A phenylalanine is the only aromatic residue in this site, a largely helical, glutamate-rich surface of the PTS system lactose-specific EIIA component from Bacillota.

Target: MTREELELTTIEIVAFAGDARSKYLGALEAANKGDFNKAEELIEEGNECIQEAHKTQTSMIQAEAAGEKIDVGFLVVHAQDHLMTVMLLRDLVKNFINLYKKCN

Starting nanobody: EVQLLESGGGEVQPGGSLRLSCAASGFTYKRSIQSWYRQAPGKQREWVSHILSASSIIYAESVKGRFTISRDNAKNTLYLQMSSLRAEDTAVYYCARRAEINGRLVLVWGQGTLVTVKP

Predicted starting complex, target first:
């Protein structure tokens, strides 16, 4: 991959992960207000963002598997950190919503 | 065939405004980051702005507050609204976007549109 291609790929992963984070945090806010239908819609939108981040990550893995040199630096590590933390948030969001239901 | 075509460049006075467009055709990969870059004479190509969504927009510090990136997904067109133009904004402006070609995502560039800011 060229330097520009790698930079755009990693920025795209960060951007999709950021969008997903915003959707999941918005889902928790909606649940806090009792709007669980809106919370579910936002979770589905967040899941779509994670699918796009994964697709973008897969394109980088495919390039490396095809023999292209991938210059792994702090930018790539940063993109992975964003994706991993938002995947954890995805796994927990339903539990947080259930806590809101119990804490009425 | 995958193509990006920039338009809207031209001559403008300092402090003036221009709106650049980037028409995309042949793209099947729907959700990719879309970008503006520019290259001044004798310099390396530099980043101007990225857009992924309405909530995911980033600008280079040199253009922040003066340039606005946007897009129209129905028309498959990317825009750059430039205002308060300065001599240092003179450059060829390029759009860039990823496309899926033969099962791979590759970065595609347009041919560029010239913006000249003259006194």
């Amino acid at each position: 991959m060229t330097r520009e291609e790698l930079e755009l790929t990693t920025i795209e992963i960060v951007a999709f992960a950021g969008d997903a984070r915003s959707k999941y945090l918005g889902a928790l806010e909606a649940a806090n207000k009792g709007d669980f239908n809106k919370a579910e819609e936002l979770i589905e939108e967040g899941n779509e963002c994670i699918q796009e981040a994964h697709k973008t990550q897969t394109s980088m893995i495919q390039a490396e598997a095809a023999g292209e040199k991938i210059d792994v630096g702090f930018l790539v590590v940063h993109a992975q950190d964003h994706l991993m933390t938002v995947m954890l948030l995805r796994d927990l969001v339903k539990n947080f919503i259930n806590l809101y239901k119990k804490c009425n | 065939e995958v193509q990006l075509l920039e338009s809207g460049g031209g001559e403008v006075q300092p402090g003036g405004s221009l709106r650049l467009s980037c028409a995309a055709s042949g793209f099947t990969y729907k959700r990719s980051i879309q970008s503006w870059y520019r290259q001044a004479p004798g310099k390396q190509r530099e980043w101007v702005s990225h857009i992924l969504s309405a909530s995911s927009i980033i600008y280079a510090e040199s253009v922040k507050g003066r340039f606005t990136i946007s897009r129209d997904n129905a028309k498959n067109t990317l825009y750059l609204q430039m205002s308060s133009l300065r001599a240092e904004d003179t450059a060829v402006y390029y759009c860039a976007r990823r496309a899926e070609i033969n099962g791979r995502l590759v970065l595609v560039w347009g041919q560029g549109t010239l913006v000249t800011v003259k006194p």

All structures and outcomes here are computed, not measured, and may be mistaken. Numbering is sequential along each chain. Changed residues belong to the binder, and their partners to the target. Each mutant is compared with the parent, the best design so far, and replaces it only by ranking higher.

## Mutant 1

What follows from Gln34→Met, Ser56→Trp, Gly103→Arg and Leu105→Ile? Gln34 has no stable partner, while the others graze target Ala15, Gln62 and Ser59, respectively.

Result: The mutant ranks higher and becomes the parent. In a shifted pose, Trp56 in CDR2 covers Ile11, Val14 and Ala15. Ile105 in CDR3 lies against Glu5 and Leu8, with a backbone hydrogen bond to Glu5. Met34 and Arg103 make no lasting contact. Burying nonpolar surface probably helps, though no change is isolated.

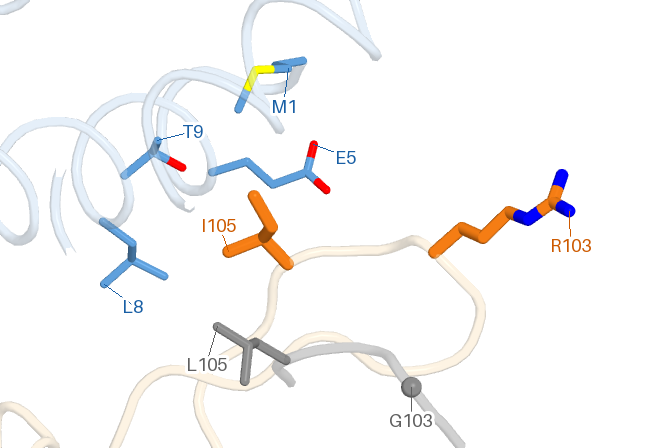
Leu105→Ile and Gly103→Arg near target Glu5 and Leu8, the old binder overlaid on the new pose (old side chains gray, new orange, target blue). In every panel, a dashed line is a polar contact in that particular model; the text follows the consensus of the predictions, so the two can differ.

## Mutant 2

Ser55 skims Asp19 and Ser22, Arg98 and Arg104 form salt bridges with Glu12 and Glu5 respectively, and Arg98 and Leu107 touch Leu8. How do Ser55→Gln, Arg98→Lys, Arg104→Asn and Leu107→Phe fare?

Result: Together they are predicted to be harmful. Lys98 keeps its bridge and Phe107 adds Glu5, but Gln55 and Asn104 lack partners. The pose shifts, and lost salt bridges to Glu5 and Glu52 may contribute.

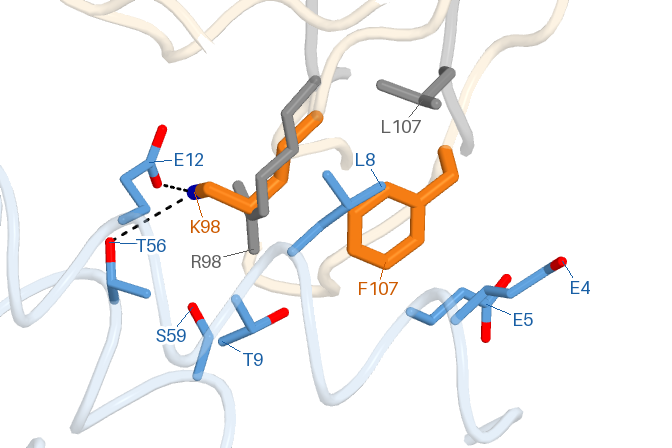
Arg98→Lys and Leu107→Phe near target Glu5, Leu8 and Glu12.

## Mutant 3

Leu107 in CDR3 rests on Leu8. What does Leu107→Asp do?

Result: It ranks far lower, with no reliable placement. Aspartate probably sacrifices nonpolar contact while bringing negative charge near target Glu4.

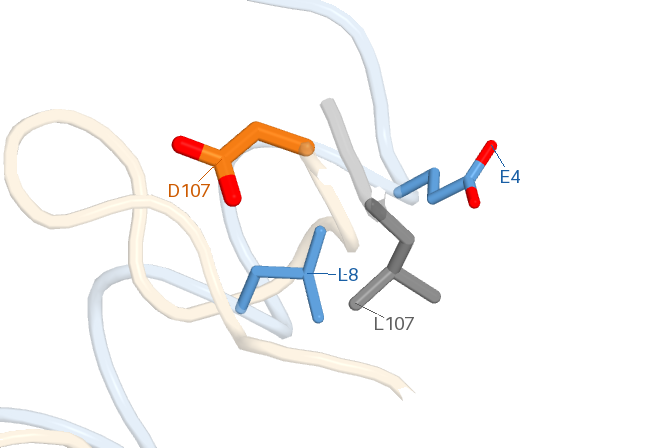
Leu107→Asp on the parent's pose, near target Glu4 and Leu8.

## Mutant 4

Ile58 brushes Ile11, while Arg98, Arg104 and Ile105 between them hold Glu5, Leu8 and Glu12. What about Ile58→Phe, Arg98→Tyr, Arg104→Thr and Ile105→Asn?

Result: The set is predicted to be very harmful, and no dependable pose emerges. Removing two positive charges facing an acidic helix is one plausible cause.

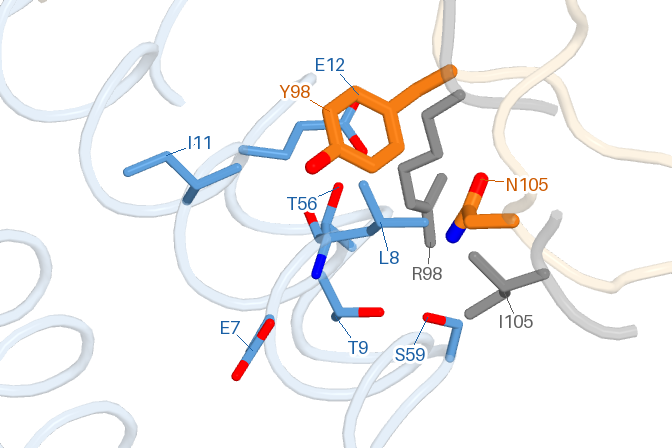
Arg98→Tyr and Ile105→Asn on the parent's pose, near target Leu8 and Glu12.

## Mutant 5

Ile105 contacts Glu5 and Leu8. How does the reversal Ile105→Leu compare?

Result: It ranks lower. Leu105 meets Lys55 instead, without the backbone hydrogen bond. Isoleucine branches closer to the backbone, which may help shape CDR3.

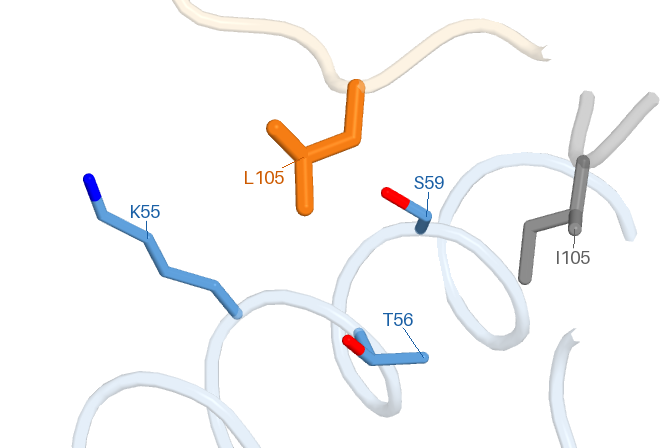
Ile105→Leu near target Lys55 and Ser59, with the parent overlaid on the new pose.

## Mutant 6

At that same contact with Glu5 and Leu8, what does Ile105→Met do?

Result: This change is predicted to be harmful. Met105 moves to Ser59, and binder Arg45 gains a salt bridge with Glu4. Flexible, unbranched methionine may support the loop less well.

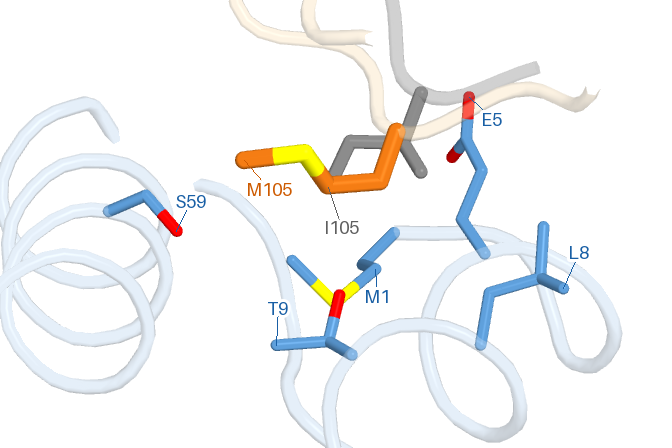
Ile105→Met near target Glu5, Leu8 and Ser59.

## Mutant 7

Trp56 covers Ile11, Val14 and Ala15. What happens with Trp56→Leu?

Result: The mutant ranks far lower and cannot be placed with confidence. Leucine is also nonpolar, but probably cannot span this patch as a broad ring does.

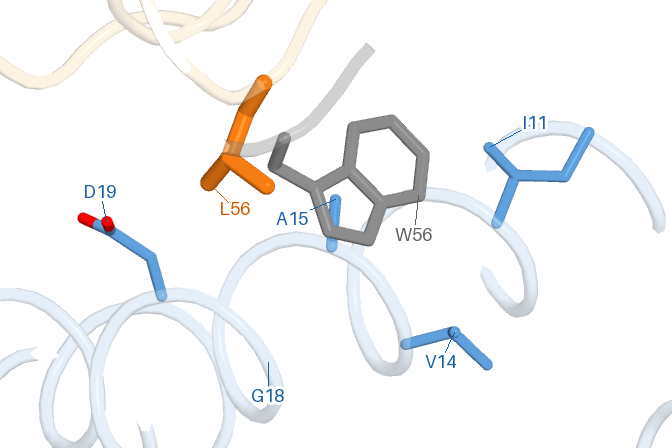
Trp56→Leu near target Ile11, Val14 and Ala15.

## Mutant 8

Ile58 in CDR2 lightly touches Ile11. How does Ile58→Pro fare?

Result: It is predicted to be very harmful, leaving the pose uncertain. So small a contact hardly explains this, but proline may distort the backbone near binder Trp56.

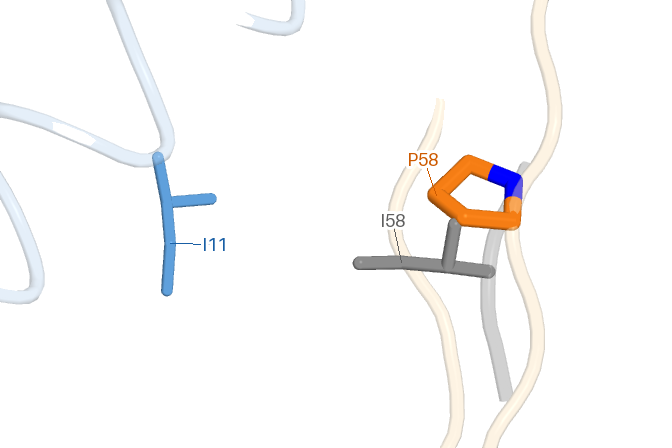
Ile58→Pro beside target Ile11.

## Mutant 9

Arg31 pairs with Glu48 and Glu52, Ile33 touches Glu12 and Ala15, and Ile105 and Leu107 share Leu8. What follows from Arg31→Lys, Ile33→Met, Ile105→Tyr and Leu107→Phe?

Result: The combination ranks lower. Lys31 keeps only Glu52, Met33 moves to Ile11, and Phe107 stays on Leu8. Tyr105 reaches Met1 and Ser59 but loses Leu8 and the backbone bond to Glu5. Any of these could contribute.

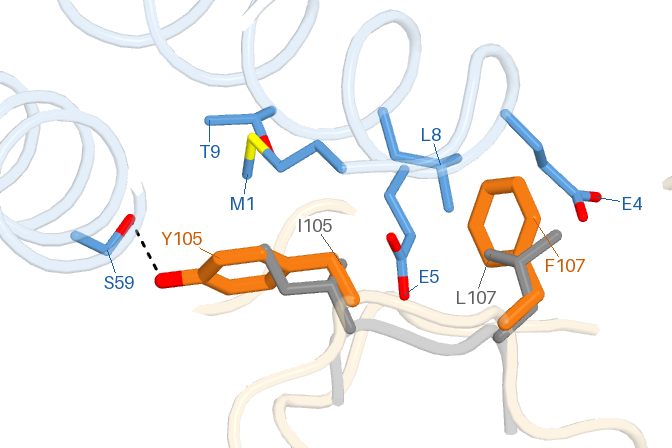
Ile105→Tyr and Leu107→Phe near target Met1, Leu8 and Ser59.

## Mutant 10

Leu52 lies on Ala15, Phe16 and Asp19, while Arg31, Trp56 and Ile105 have the partners described above. What about Arg31→Lys, Leu52→Phe, Trp56→Phe and Ile105→Ser?

Result: These changes are predicted to be harmful. Both phenylalanines keep the existing partners, but Lys31 loses Glu48, and Ser105 leaves Leu8 and hydrogen-bonds to Thr9. Binder Ser53 also loses its hydrogen bond to Asp19, so the cost may be shared.

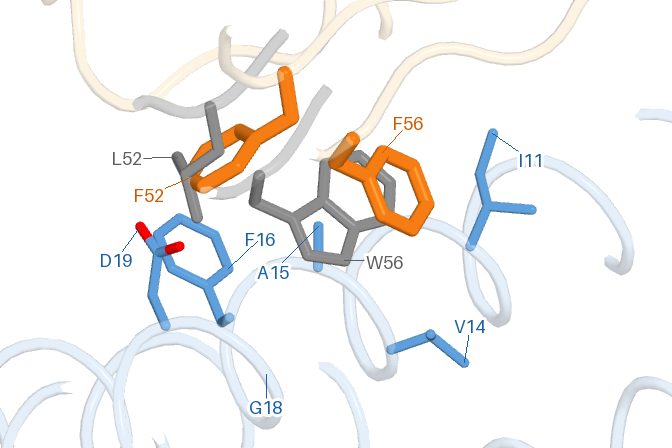
Trp56→Phe and Leu52→Phe near target Ile11, Ala15 and Phe16.

## Mutant 11

Leu107 touches Leu8. What does Leu107→Ile do?

Result: It is predicted to be helpful and is carried forward. Ile107 contacts Glu4, Glu5 and Leu8, suggesting a better fit to the helix. Elsewhere, binder Arg45 pairs with Glu4 and binder Glu100 hydrogen-bonds to Ser59, although Arg104 releases Glu5.

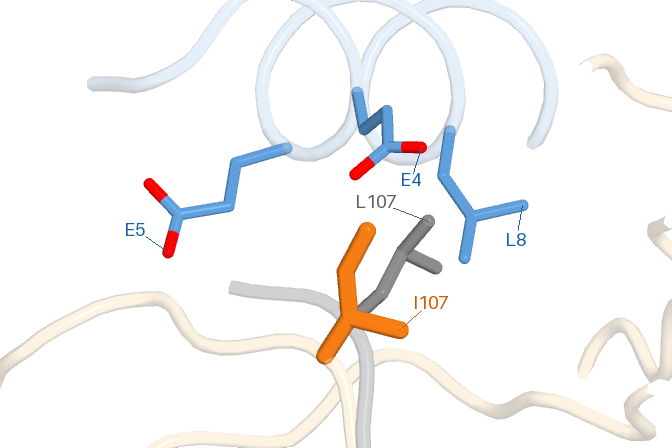
Leu107→Ile near target Glu4, Glu5 and Leu8, with the old binder overlaid on the new pose.

## Mutant 12

Arg31 in CDR1 forms salt bridges with Glu48 and Glu52. How does Arg31→Tyr compare?

Result: The mutant ranks lower. Tyr31 still leans on Glu52, so the missing positive charge is the likely cause.

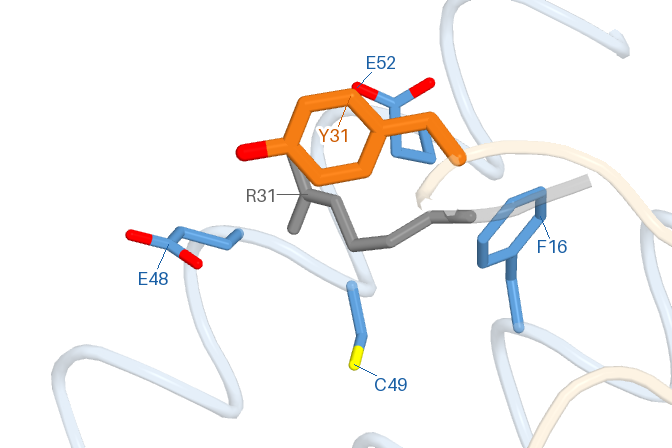
Arg31→Tyr near target Glu48 and Glu52.

## Mutant 13

Ile107 sits against Glu4, Glu5 and Leu8. What happens with Ile107→Arg?

Result: It is predicted to be harmful, although Arg107 pairs with Glu4 and Glu7 and still touches Leu8. Binder Arg45 loses Glu4 and binder His50 loses Ile11, so the new charge may partly displace existing contacts.

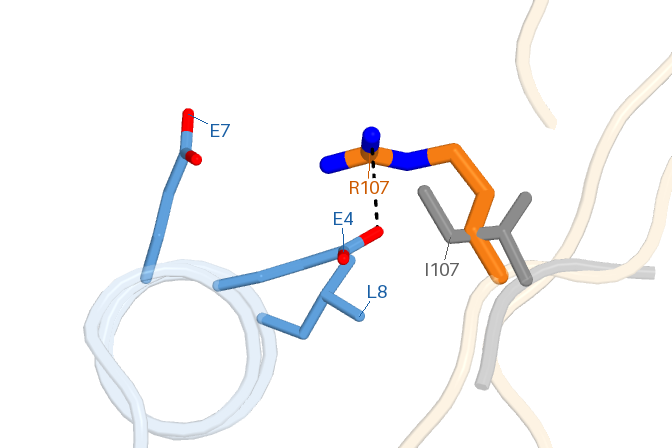
Ile107→Arg near target Glu4, Glu7 and Leu8, with the parent overlaid on the new pose.

## Mutant 14

In this parent, Trp56 covers Ile11 and Ala15, and Ile105 has moved to Met1, Ser59 and Met60. Val106 grazes Glu5, and Ile107 meets Glu4, Glu5 and Leu8. How do Trp56→Ser, Ile105→Leu, Val106→Ile and Ile107→Leu fare?

Result: The mutant ranks far lower, with no trustworthy pose. Losing the ring and two favored isoleucines probably adds up.

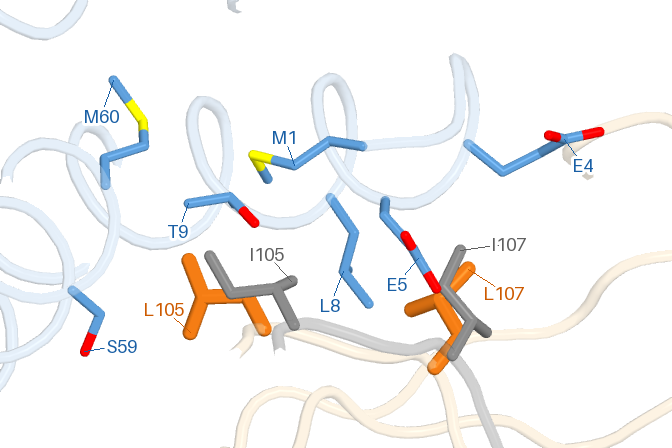
Ile105→Leu and Ile107→Leu near target Leu8, Ser59 and Met60.

## Mutant 15

Ile33 in CDR1 contacts Glu12 and Ala15. What does Ile33→Leu do?

Result: It ranks higher, giving a new parent. Leu33 trades Ala15 for Ile11, while binder Leu52 and Arg98 regain packing against Asp19 and Glu12, respectively. Its shape may let the neighbors settle closer.

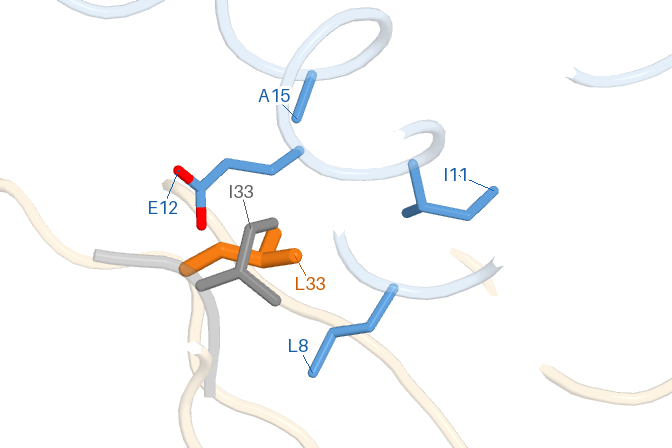
Ile33→Leu near target Ile11, Glu12 and Ala15.

## Mutant 16

Glu100 in CDR3 hydrogen-bonds to Ser59. What about Glu100→Asp?

Result: The change is predicted to be harmless but no gain, so the parent stays. Asp100 keeps the bond, suggesting that either length serves.

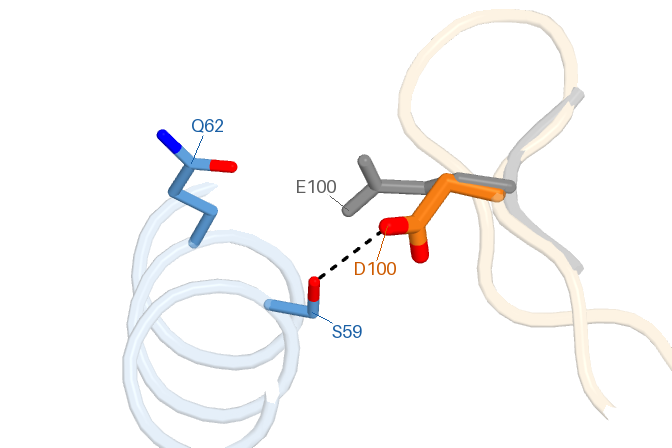
Glu100→Asp near target Ser59 and Gln62.

## Mutant 17

Val106 grazes Glu5. How does Val106→Thr compare?

Result: It ranks about level, and the parent is kept. Similarly shaped Thr106 also just brushes Glu5, so polarity seems to matter little here.

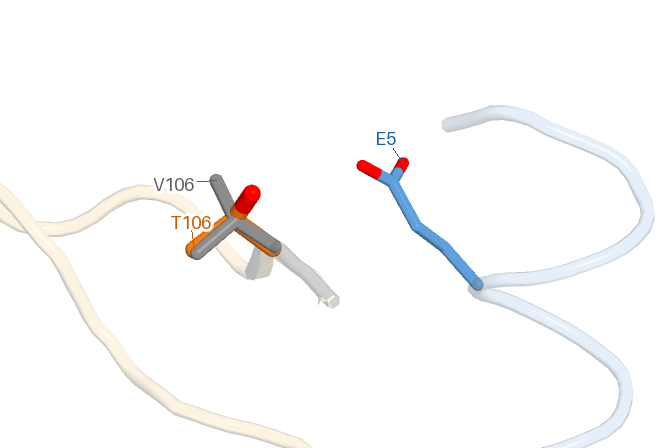
Val106→Thr beside target Glu5.

## Mutant 18

Arg31 pairs with Glu52, Leu33 touches Ile11 and Glu12, Ser35 skims Leu8, and Arg98 holds Leu8, Thr9 and Glu12. What follows from Arg31→Tyr, Leu33→Ile, Ser35→Pro and Arg98→Tyr?

Result: The set is predicted to be very harmful, with no convincing placement. Two lost salt bridges and a backbone strained by proline are possible causes.

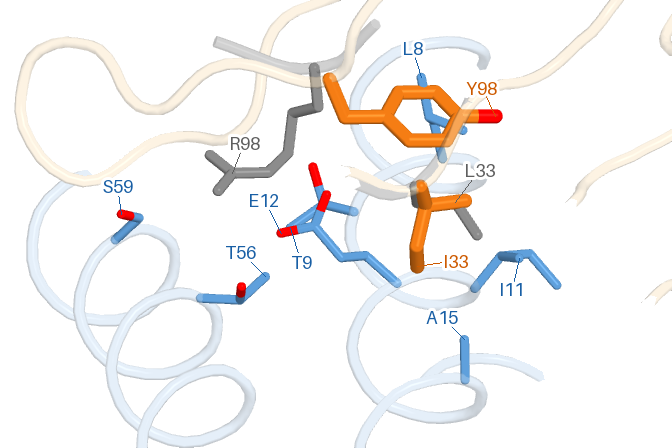
Arg98→Tyr and Leu33→Ile on the parent's pose, near target Leu8, Ile11 and Glu12.

## What the target wants

The best design is mutant 15, which ranks far higher than the start and has a confidently predicted interface. It carries Ile33→Leu, Gln34→Met, Ser56→Trp, Gly103→Arg, Leu105→Ile and Leu107→Ile.

Final nanobody: EVQLLESGGGEVQPGGSLRLSCAASGFTYKRSLMSWYRQAPGKQREWVSHILSASWIIYAESVKGRFTISRDNAKNTLYLQMSSLRAEDTAVYYCARRAEINRRIVIVWGQGTLVTVKP

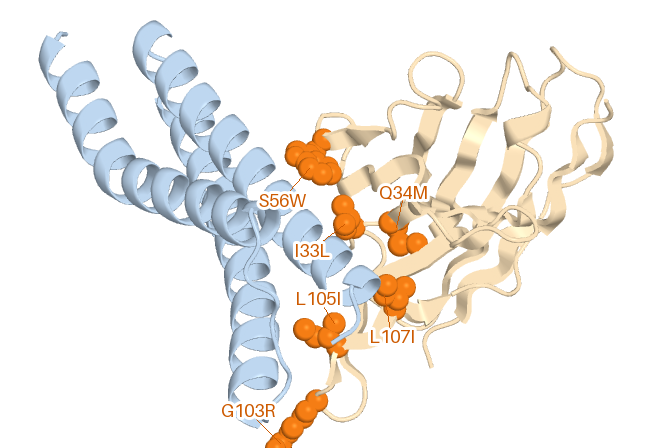
The final complex, with the target pale blue, the binder pale orange and changed side chains as orange spheres.

The predictions favor well-fitted nonpolar side chains along the target's helical stripe of Leu8, Ile11, Val14 and Ala15. On the binder, that means a broad aromatic at 56, leucine at 33 and isoleucine at 107, with another isoleucine at 105 reaching target Met1 and Met60. Even swapping leucine and isoleucine matters.

Around the stripe, they favor positive charge: binder Arg31, Arg45 and Arg98 pair with Glu52, Glu4 and Glu12, though only Arg31 is tested alone. Binder positions 100 and 106 tolerate conservative changes. The predictions argue against charge at 107, leucine at 56, proline at 58, and leucine or methionine at 105.